Side-chain replacements in a nanobody designed against a YbjN domain-containing protein

The target was a YbjN domain-containing protein from Prevotella, possibly a single domain of it.

Target sequence: MTNVDLMKEFLSSQGFKYEQDEDNDIFFKYQMRNFIFMGSDNDETFLRLVMPGVFDVTEDNRAGVLEATNAVSVSMKVVKATIVNDNVWLSAELLIDSTPVFDDIIPRVLDILLAAQQEFYKQIN

Starting nanobody, numbered sequentially along the chain: QVQLQESGGGLVQAGGSLRLSCAASGSARLSNVTGWYRQAPGKQREFVAISVEKFKFYAGSVKGRFTISRDNAKNTVYLQMNSLEPEDTAVYYCNVEINGDEYWGQGTQVTVSA

Modelled complex:
């Protein structure tokens, strides 16, 4: 089974509604937040789960946003907080073995990303 | 304050097309996370489409017929609805997530007659 297949199996087993695009990226909501599982990476040794576009970046706020993303990245394990195309992304990127246990991994990653989003908002305010 | 205004709804015969618009006003900018939802009488609000940065996702019932797009210069998100069916009749709502908060428009009625 591919990581995309494992992710769909996990989401279905937990009762999550999800949508898949032509590139095998999977969109779903968790606790009212938007997530994308990056199936388009096409790398079975690698798992990437993202919260895209969590904060808009402007010339006026860019310096403060950079400080906040750095603070999140310093204080949180697993998570990258970065600016991509004038928006902040929160990404969890994991090297995985050939038999990953999604029932264990995915819930923990989702919770880490949500905590990182809360920490980012705390830092930017 | 974020204020969202949907427009473009109306009455159309089956097989027709409509283009919905969602514009943000005031000091608000539409984020890269903007979606469309709909609610038919007596039913729960259901997902239609979402634009998340360059990503676009659609409910299975509208895939191939509806297209979400964005014009950042006009601070507007569109839903192009083609090959409309009576089952598409609903109030259509724009939804945006801005800095962790969700905002909804007031809705625009789409009615598809047989």
């Amino acid at each position: 089974m591919t990581n995309v297949d494992l992710m769909k199996e996990f989401l279905s087993s937990q009762g999550f509604k999800y949508e898949q695009d032509e590139d095998n990226d999977i969109f779903f909501k968790y606790q009212m937040r938007n997530f994308i599982f990056m199936g388009s990476d096409n790398d079975e040794t690698f798992l990437r789960l993202v919260m895209p576009g969590v904060f808009d970046v402007t010339e006026d706020n860019r310096a403060g946003v950079l400080e906040a993303t750095n603070a999140v990245s310093v204080s949180m394990k697993v998570v990258k907080a970065t600016i991509v195309n004038d928006n902040v992304w929160l990404s969890a990127e994991l090297l995985i073995d050939s038999t990953p246990v999604f029932d264990d991994i995915i819930p923990r990653v989702l919770d880490i990303l949500l905590a990182a989003q809360q920490e980012f908002y705390k830092q930017i305010n | 304050q974020v204020q969202l205004q949907e427009s473009g709804g109306g009455l159309v015969q089956a097989g027709g097309s409509l283009r919905l618009s969602c514009a943000a006003s005031g000091s608000a900018r539409l984020s890269n996370v903007t979606g469309w939802y709909r609610q038919a009488p007596g039913k729960q609000r259901e997902f239609v489409a979402i634009s998340v940065e360059k990503f676009k996702f659609y409910a299975g019932s509208v895939k191939g017929r509806f297209t979400i797009s964005r014009d950042n210069a006009k601070n507007t998100v569109y839903l192009q609805m083609n090959s409309l069916e009576p089952e598409d009749t609903a109030v259509y709502y724009c939804n945006v997530e801005i800095n962790g908060d969700e905002y909804w428009g007031q809705g625009t009625q789409v009615t598809v007659s047989a």

All structures and effects described here were computed, and none was measured.

Introduced into the binder, S31D and F57S gave a predicted affinity that was severely compromised. In the parent sequence, Phe57 of CDR2 lay against target Glu19, Asp21, Asp25, Ile26, Phe27 and Ile36, while Ser31 of CDR1 only grazed target Asp56. The variant had no reliable binding pose. Loss of the broad aromatic surface was a likely cause, although a new negative charge near Asp56 may have contributed.

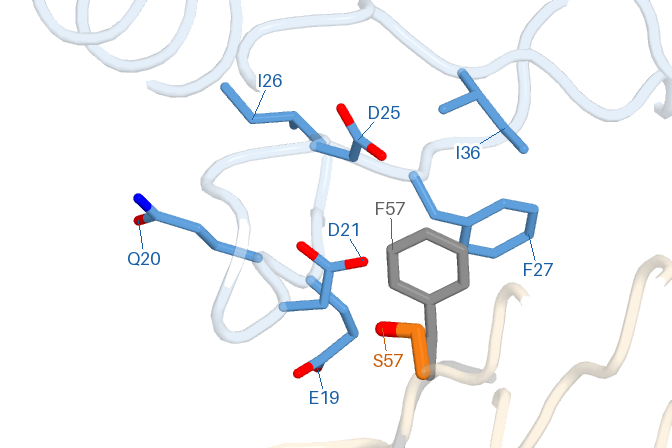
F57S beside target Glu19, Asp21, Phe27 and Ile36, with the old side chain gray, the new one orange and target residues blue. The close-ups each come from a single predicted structure, whose polar contacts are dashed; the discussion ignores those that don't recur across predictions.

For F57W with Y58H, the prediction was weaker binding. Trp57 covered much the same patch and hydrogen-bonded to the backbone of target Glu19 and Asp25, while position 58 still only brushed Glu19. However, binder Val33 lost its packing on target Gly53, and binder Phe55 on target Ile36, suggesting that the larger ring disturbed the surrounding fit.

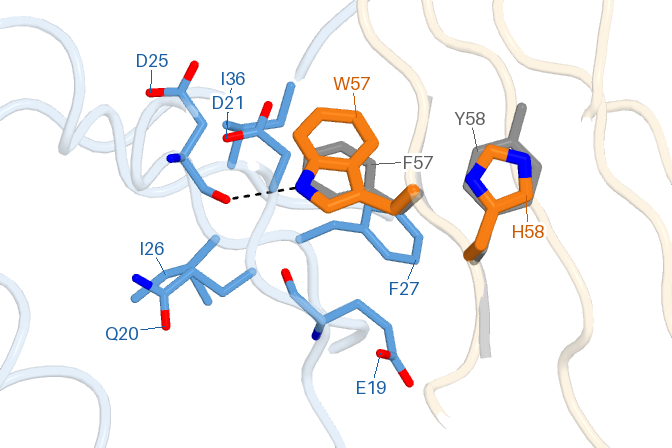
F57W and Y58H near target Glu19, Asp25 and Phe27.

The binder was next modified through E53R, F55L, Y58L and N99I, and its predicted affinity fell steeply. In the parent sequence, Glu53 hydrogen-bonded to target Asn87, Phe55 rested on target Ile36, Met38 and Trp89, and Asn99 of CDR3 lay against the target's Phe55. No dependable pose emerged, so the loss could not be traced to any one replacement.

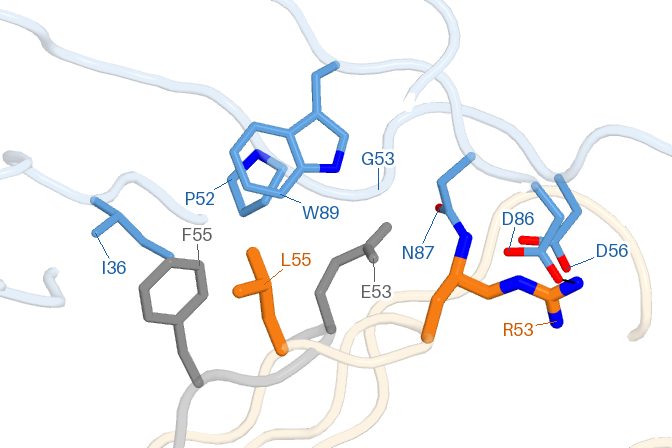
E53R and F55L near target Ile36, Asn87 and Trp89.

Modeling suggested that, upon I50L and Y58F, the binder lost affinity for the target. Leu50 in CDR2 met target Phe27 as isoleucine had, and Phe58 remained marginal. Binder Glu97 switched its salt bridge from target Arg33 to Lys29, but these contacts offered no clear explanation for the decline.

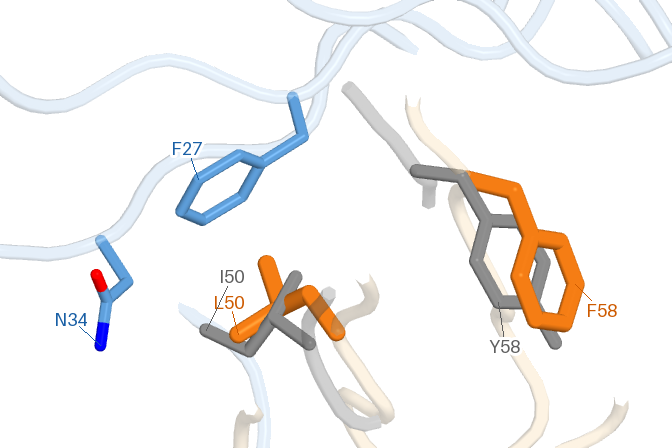
I50L and Y58F with target Phe27 and Asn34.

With L30I and S31A in place, the target was predicted to be engaged about as well as by the parent sequence. Neither side chain at position 30 made a stable contact, and Ala31 gave up only a glancing approach to target Asp56. Conservative changes at this edge of CDR1 appeared to be tolerated, but were not kept.

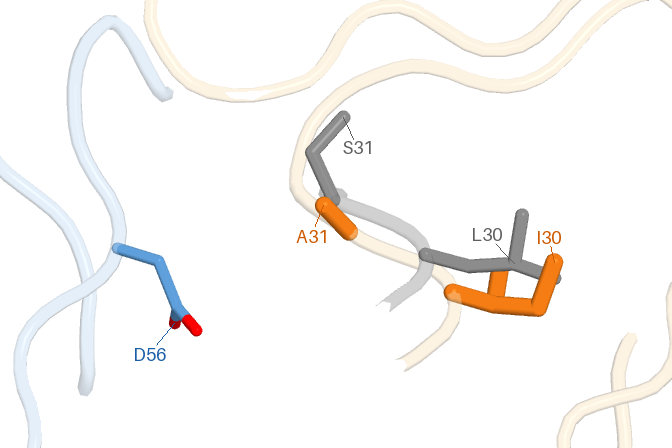
S31A and L30I near target Asp56.

Introduced together, V52T and G100R gave a much lower computed affinity. Thr52 still packed on target Pro52, though it brought a hydroxyl to a nonpolar contact. The backbone of binder Gly100 had hydrogen-bonded to target Arg33 and Tyr121; arginine kept the former bond but merely leaned on the tyrosine. Binder Glu53 also left target Trp89 and approached the like charge of Asp86, suggesting an unfavorable shift of the interface.

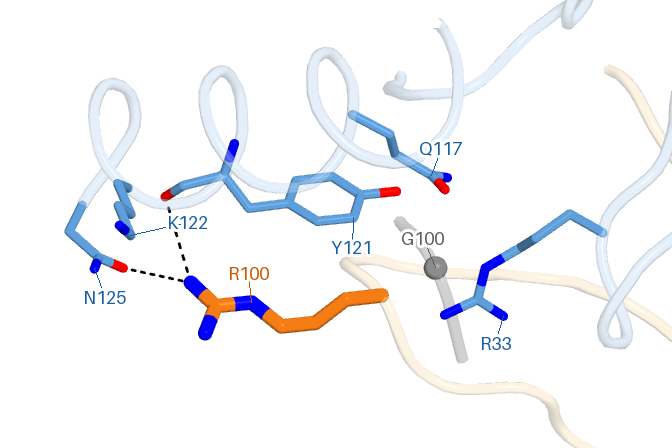
G100R beside target Arg33 and Tyr121.

For S31G with E53D, the prediction was stronger binding. The shorter Asp53 in CDR2 kept the hydrogen bond to target Asn87 and the packing on Trp89, and added a hydrogen bond to Asn85. Gly31 hardly touched the target, but the backbone of neighboring Asn32 now bonded to target Asp56. A better-placed carboxylate, a more flexible CDR1, or both could account for the gain. This variant became the parent sequence.

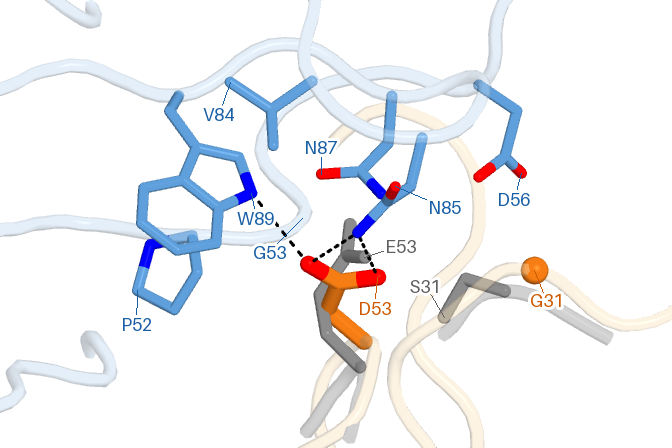
E53D and S31G near target Asp56, Asn85, Asn87 and Trp89.

When the binder was modified through F55N and E102D, its predicted affinity dropped sharply. Asn55 hydrogen-bonded to target Asp25 and still touched Ile36, but abandoned Met38 and Trp89. Position 102 in CDR3 only skimmed target Met32 in either form. The likelier cause was therefore at position 55, where a small amide was a poor substitute for a ring on a hydrophobic surface.

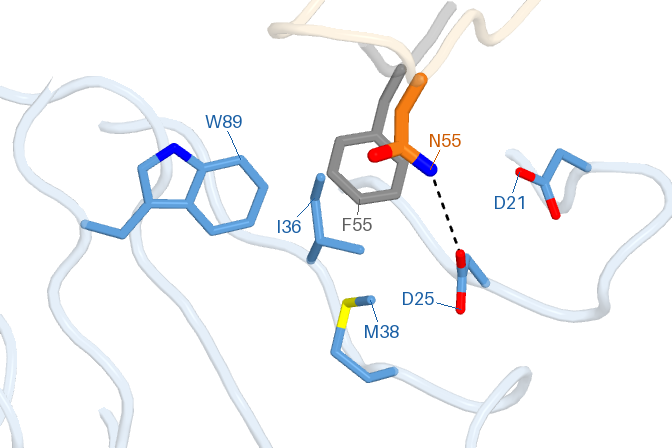
F55N beside target Asp25, Ile36, Met38 and Trp89.

Modeling suggested that, upon D53L and F57D, the binder lost much of its affinity. No trustworthy pose was found. Leucine could not reproduce the hydrogen bonds from Asp53 to target Asn85 and Asn87, while Asp57 put a negative charge where the ring had lain among target Glu19, Asp21 and Asp25. Either change might have been damaging.

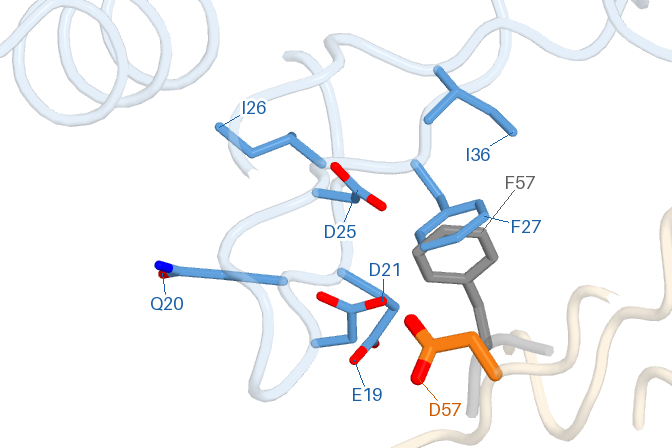
F57D near target Glu19, Asp21, Asp25 and Phe27.

With V33N and E102M in place, the target was predicted to be engaged far less well than by the parent sequence. Asn33 in CDR1 traded packing on target Gly53 for hydrogen bonds to that residue's backbone and to Asn34, while Met102 made only fleeting contacts. Binder Glu97 lost its links to target Lys29 and Asn34, so the new amide may have displaced an existing partner.

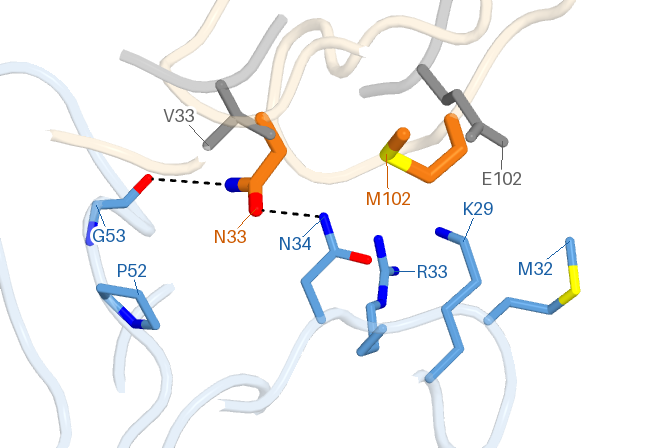
V33N and E102M near target Lys29, Met32, Asn34 and Gly53.

Introduced into the binder, K56N and F57V gave a greatly reduced predicted affinity. Val57 reached only target Phe27, leaving the rest of the ring's patch uncovered, and Asn56 lost the lysine's faint contact with target Asp21. Hydrophobic character alone seemed insufficient at position 57 without the breadth of a ring.

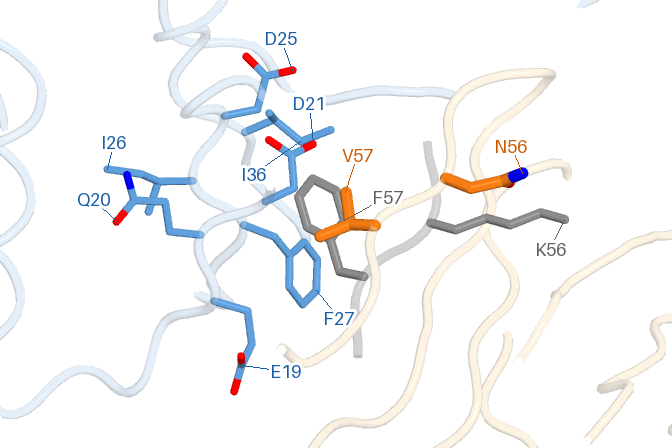
F57V and K56N near target Asp21, Phe27 and Ile36.

For N99E with G100D, the computed result was weaker binding. Asn99 had packed on the target's Phe55 and hydrogen-bonded to the backbone of its Asp56, whereas Glu99 found no lasting partner. Asp100 formed a salt bridge with target Arg33 but lacked the glycine's backbone bond to Tyr121. The new ion pair apparently did not repay the lost contacts.

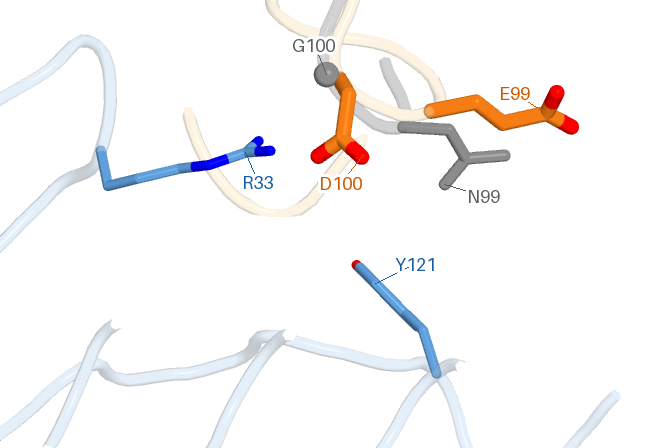
G100D and N99E near target Arg33 and Tyr121, with the old binder laid onto the new pose.

The binder was then modified through T34V and I98L, and its predicted affinity rose. Leu98 in CDR3 packed against target Asp56, which isoleucine had scarcely reached, perhaps because leucine branches farther from the backbone. Position 34 made no stable target contact before or after, so any contribution from it was presumably indirect. Both replacements entered the parent sequence.

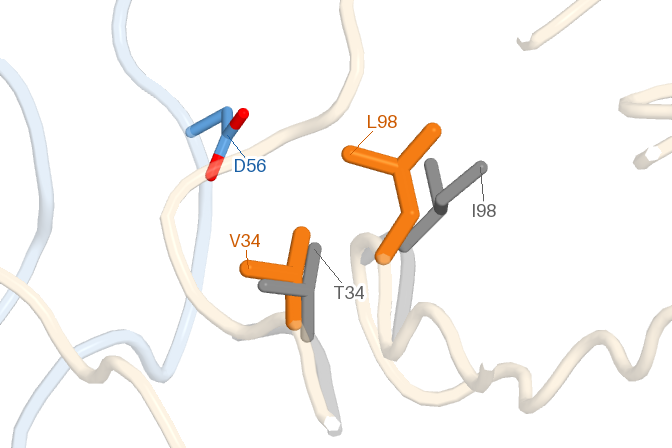
I98L and T34V near target Asp56.

Modeling suggested that, upon V33A and I50T, the binder suffered a large loss of affinity. Ala33 no longer packed on target Gly53, and Thr50 offered target Phe27 a smaller, more polar surface. Binder Asp53 also lost hydrogen bonds to target Asn85 and Trp89. Removing nonpolar bulk at both sites probably loosened the fit.

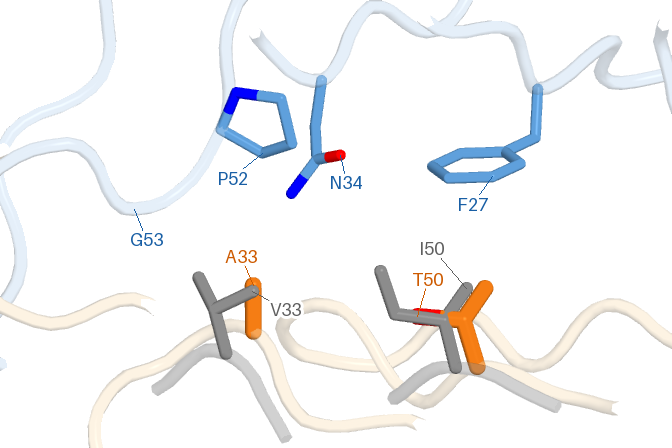
I50T and V33A near target Phe27, Asn34 and Gly53.

With A28L, N32I, V33I and K54R in place, the target was predicted to be engaged better than by the parent sequence. Ile32 exchanged hydrogen bonds to target Asp56 for packing against it, and Ile33 kept the contact with target Gly53. Leu28 made no stable contact, and Arg54 only brushed target Met38. Nearby, binder Arg29 gained a salt bridge to target Asp86 and a hydrogen bond to the backbone of Val57, while the backbone of binder Gly31 bonded to target Asn87. CDR1 seemed better seated, though no single replacement could be credited, and all four were carried forward.

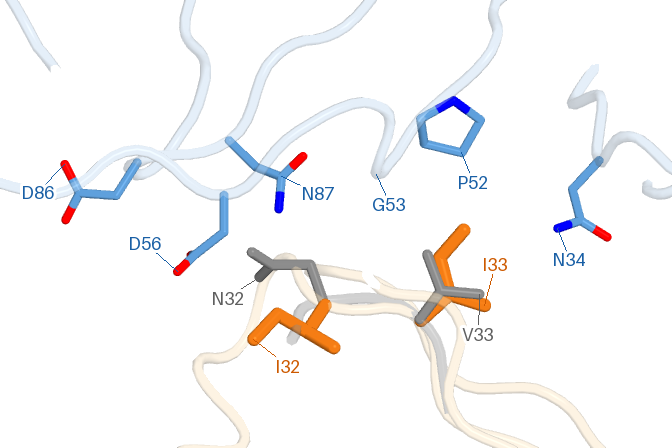
N32I and V33I near target Gly53, Asp56, Asp86 and Asn87.

Introduced together, G31F and N99G gave a predicted affinity that was badly compromised. Phe31 lost the backbone bond to target Asn87, and Gly99 could not maintain the asparagine's hold on target Phe55 and Asp56. The recently gained contacts of binder Arg29 and Ile32 also disappeared, as might be expected if a bulky ring had unseated CDR1.

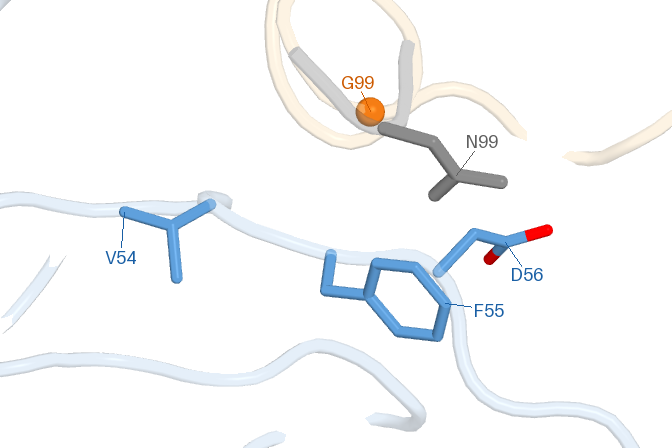
N99G beside target Val54, Phe55 and Asp56.

For F57Y with L98T, the prediction was lower affinity. Tyr57 kept most of the ring's contacts and hydrogen-bonded to target Asp21, but no longer packed on Ile26. The smaller Thr98 largely withdrew from target Asp56. Lost packing at either position could have outweighed the added bond.

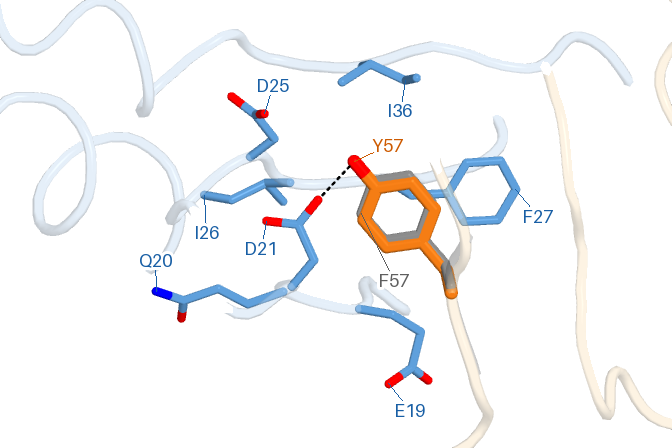
F57Y near target Asp21, Ile26 and Phe27.

When the binder was modified through F57G and A59I, its computed affinity fell a long way. Gly57 made no stable contact, and position 59 remained barely within reach of target Glu19. Binder Phe55 moved onto target Asp21 and Phe27, leaving Met38 and Trp89. Removing one ring thus appeared to draw the other away from its own site.

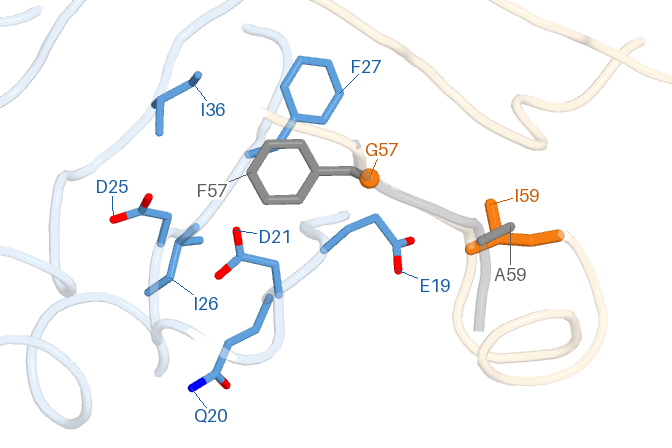
F57G and A59I near target Glu19, Asp21 and Phe27.

Modeling suggested that, upon V52T, D53Q, Y58F and E97N, the binder lost a great deal of affinity. Thr52 drew back from target Pro52, and Gln53 lost the hydrogen bond to target Asn85 and the packing on Trp89. Neutral Asn97 kept neither the salt bridge to target Lys29 nor the hydrogen bond to Asn34, while Phe58 stayed peripheral. The damage may have been shared among several sites.

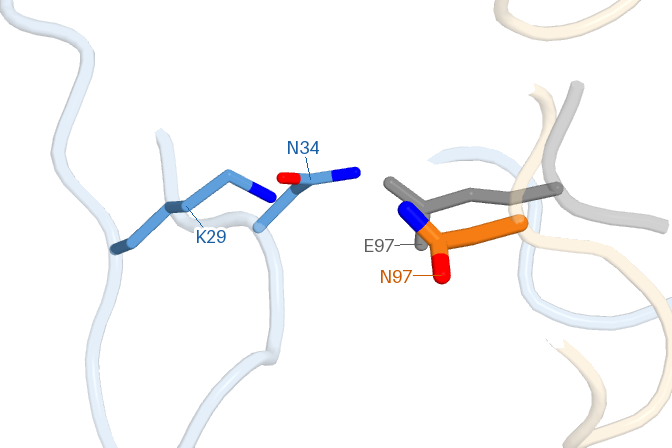
E97N beside target Lys29 and Asn34.

The best design combined A28L, S31G, N32I, V33I, T34V, E53D, K54R and I98L. It had a confidently modeled interface and was predicted to bind far better than the starting nanobody.

Final sequence: QVQLQESGGGLVQAGGSLRLSCAASGSLRLGIIVGWYRQAPGKQREFVAISVDRFKFYAGSVKGRFTISRDNAKNTVYLQMNSLEPEDTAVYYCNVELNGDEYWGQGTQVTVSA

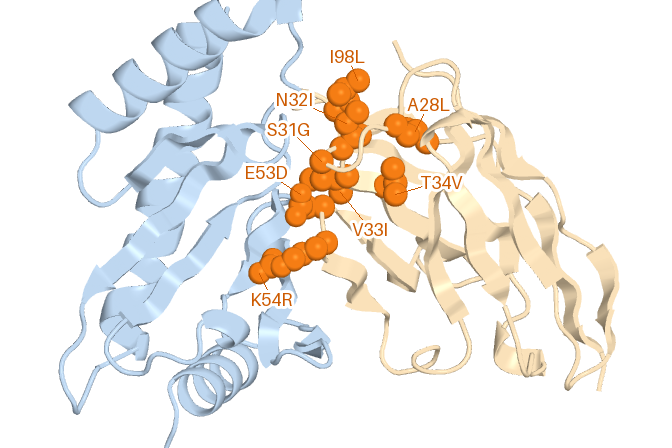
The final complex, with the target pale blue, the binder pale orange and side chains that differ from the start shown as orange spheres.

The predictions favored an interface built around two phenylalanines in CDR2, with binder Phe57 spread over the target patch around Glu19, Asp21 and Phe27, and binder Phe55 on target Ile36, Met38 and Trp89. Every variant altering either ring fared worse, although tryptophan and tyrosine at position 57 accompanied milder losses than nonaromatic residues. Branched nonpolar side chains were favored around them, with binder Ile50 on target Phe27, Val52 on Pro52, Ile33 on Gly53, and Ile32 and Leu98 on Asp56.

The favored polar contacts paired binder Asp53 with target Asn85, Glu97 with Lys29 and Asn34, Arg29 with Asp56 and Asp86, and Asn99 with the backbone of Asp56. Glycine suited binder positions 31 and 100, whose backbones bonded to target Asn87 and Tyr121. Because replacements were always tested in groups, these individual preferences remained inferences. Overall, the predictions argued against bulk or charge at those glycines, against removing the acids at binder positions 53 and 97, and against giving up aromatic packing for an extra hydrogen bond.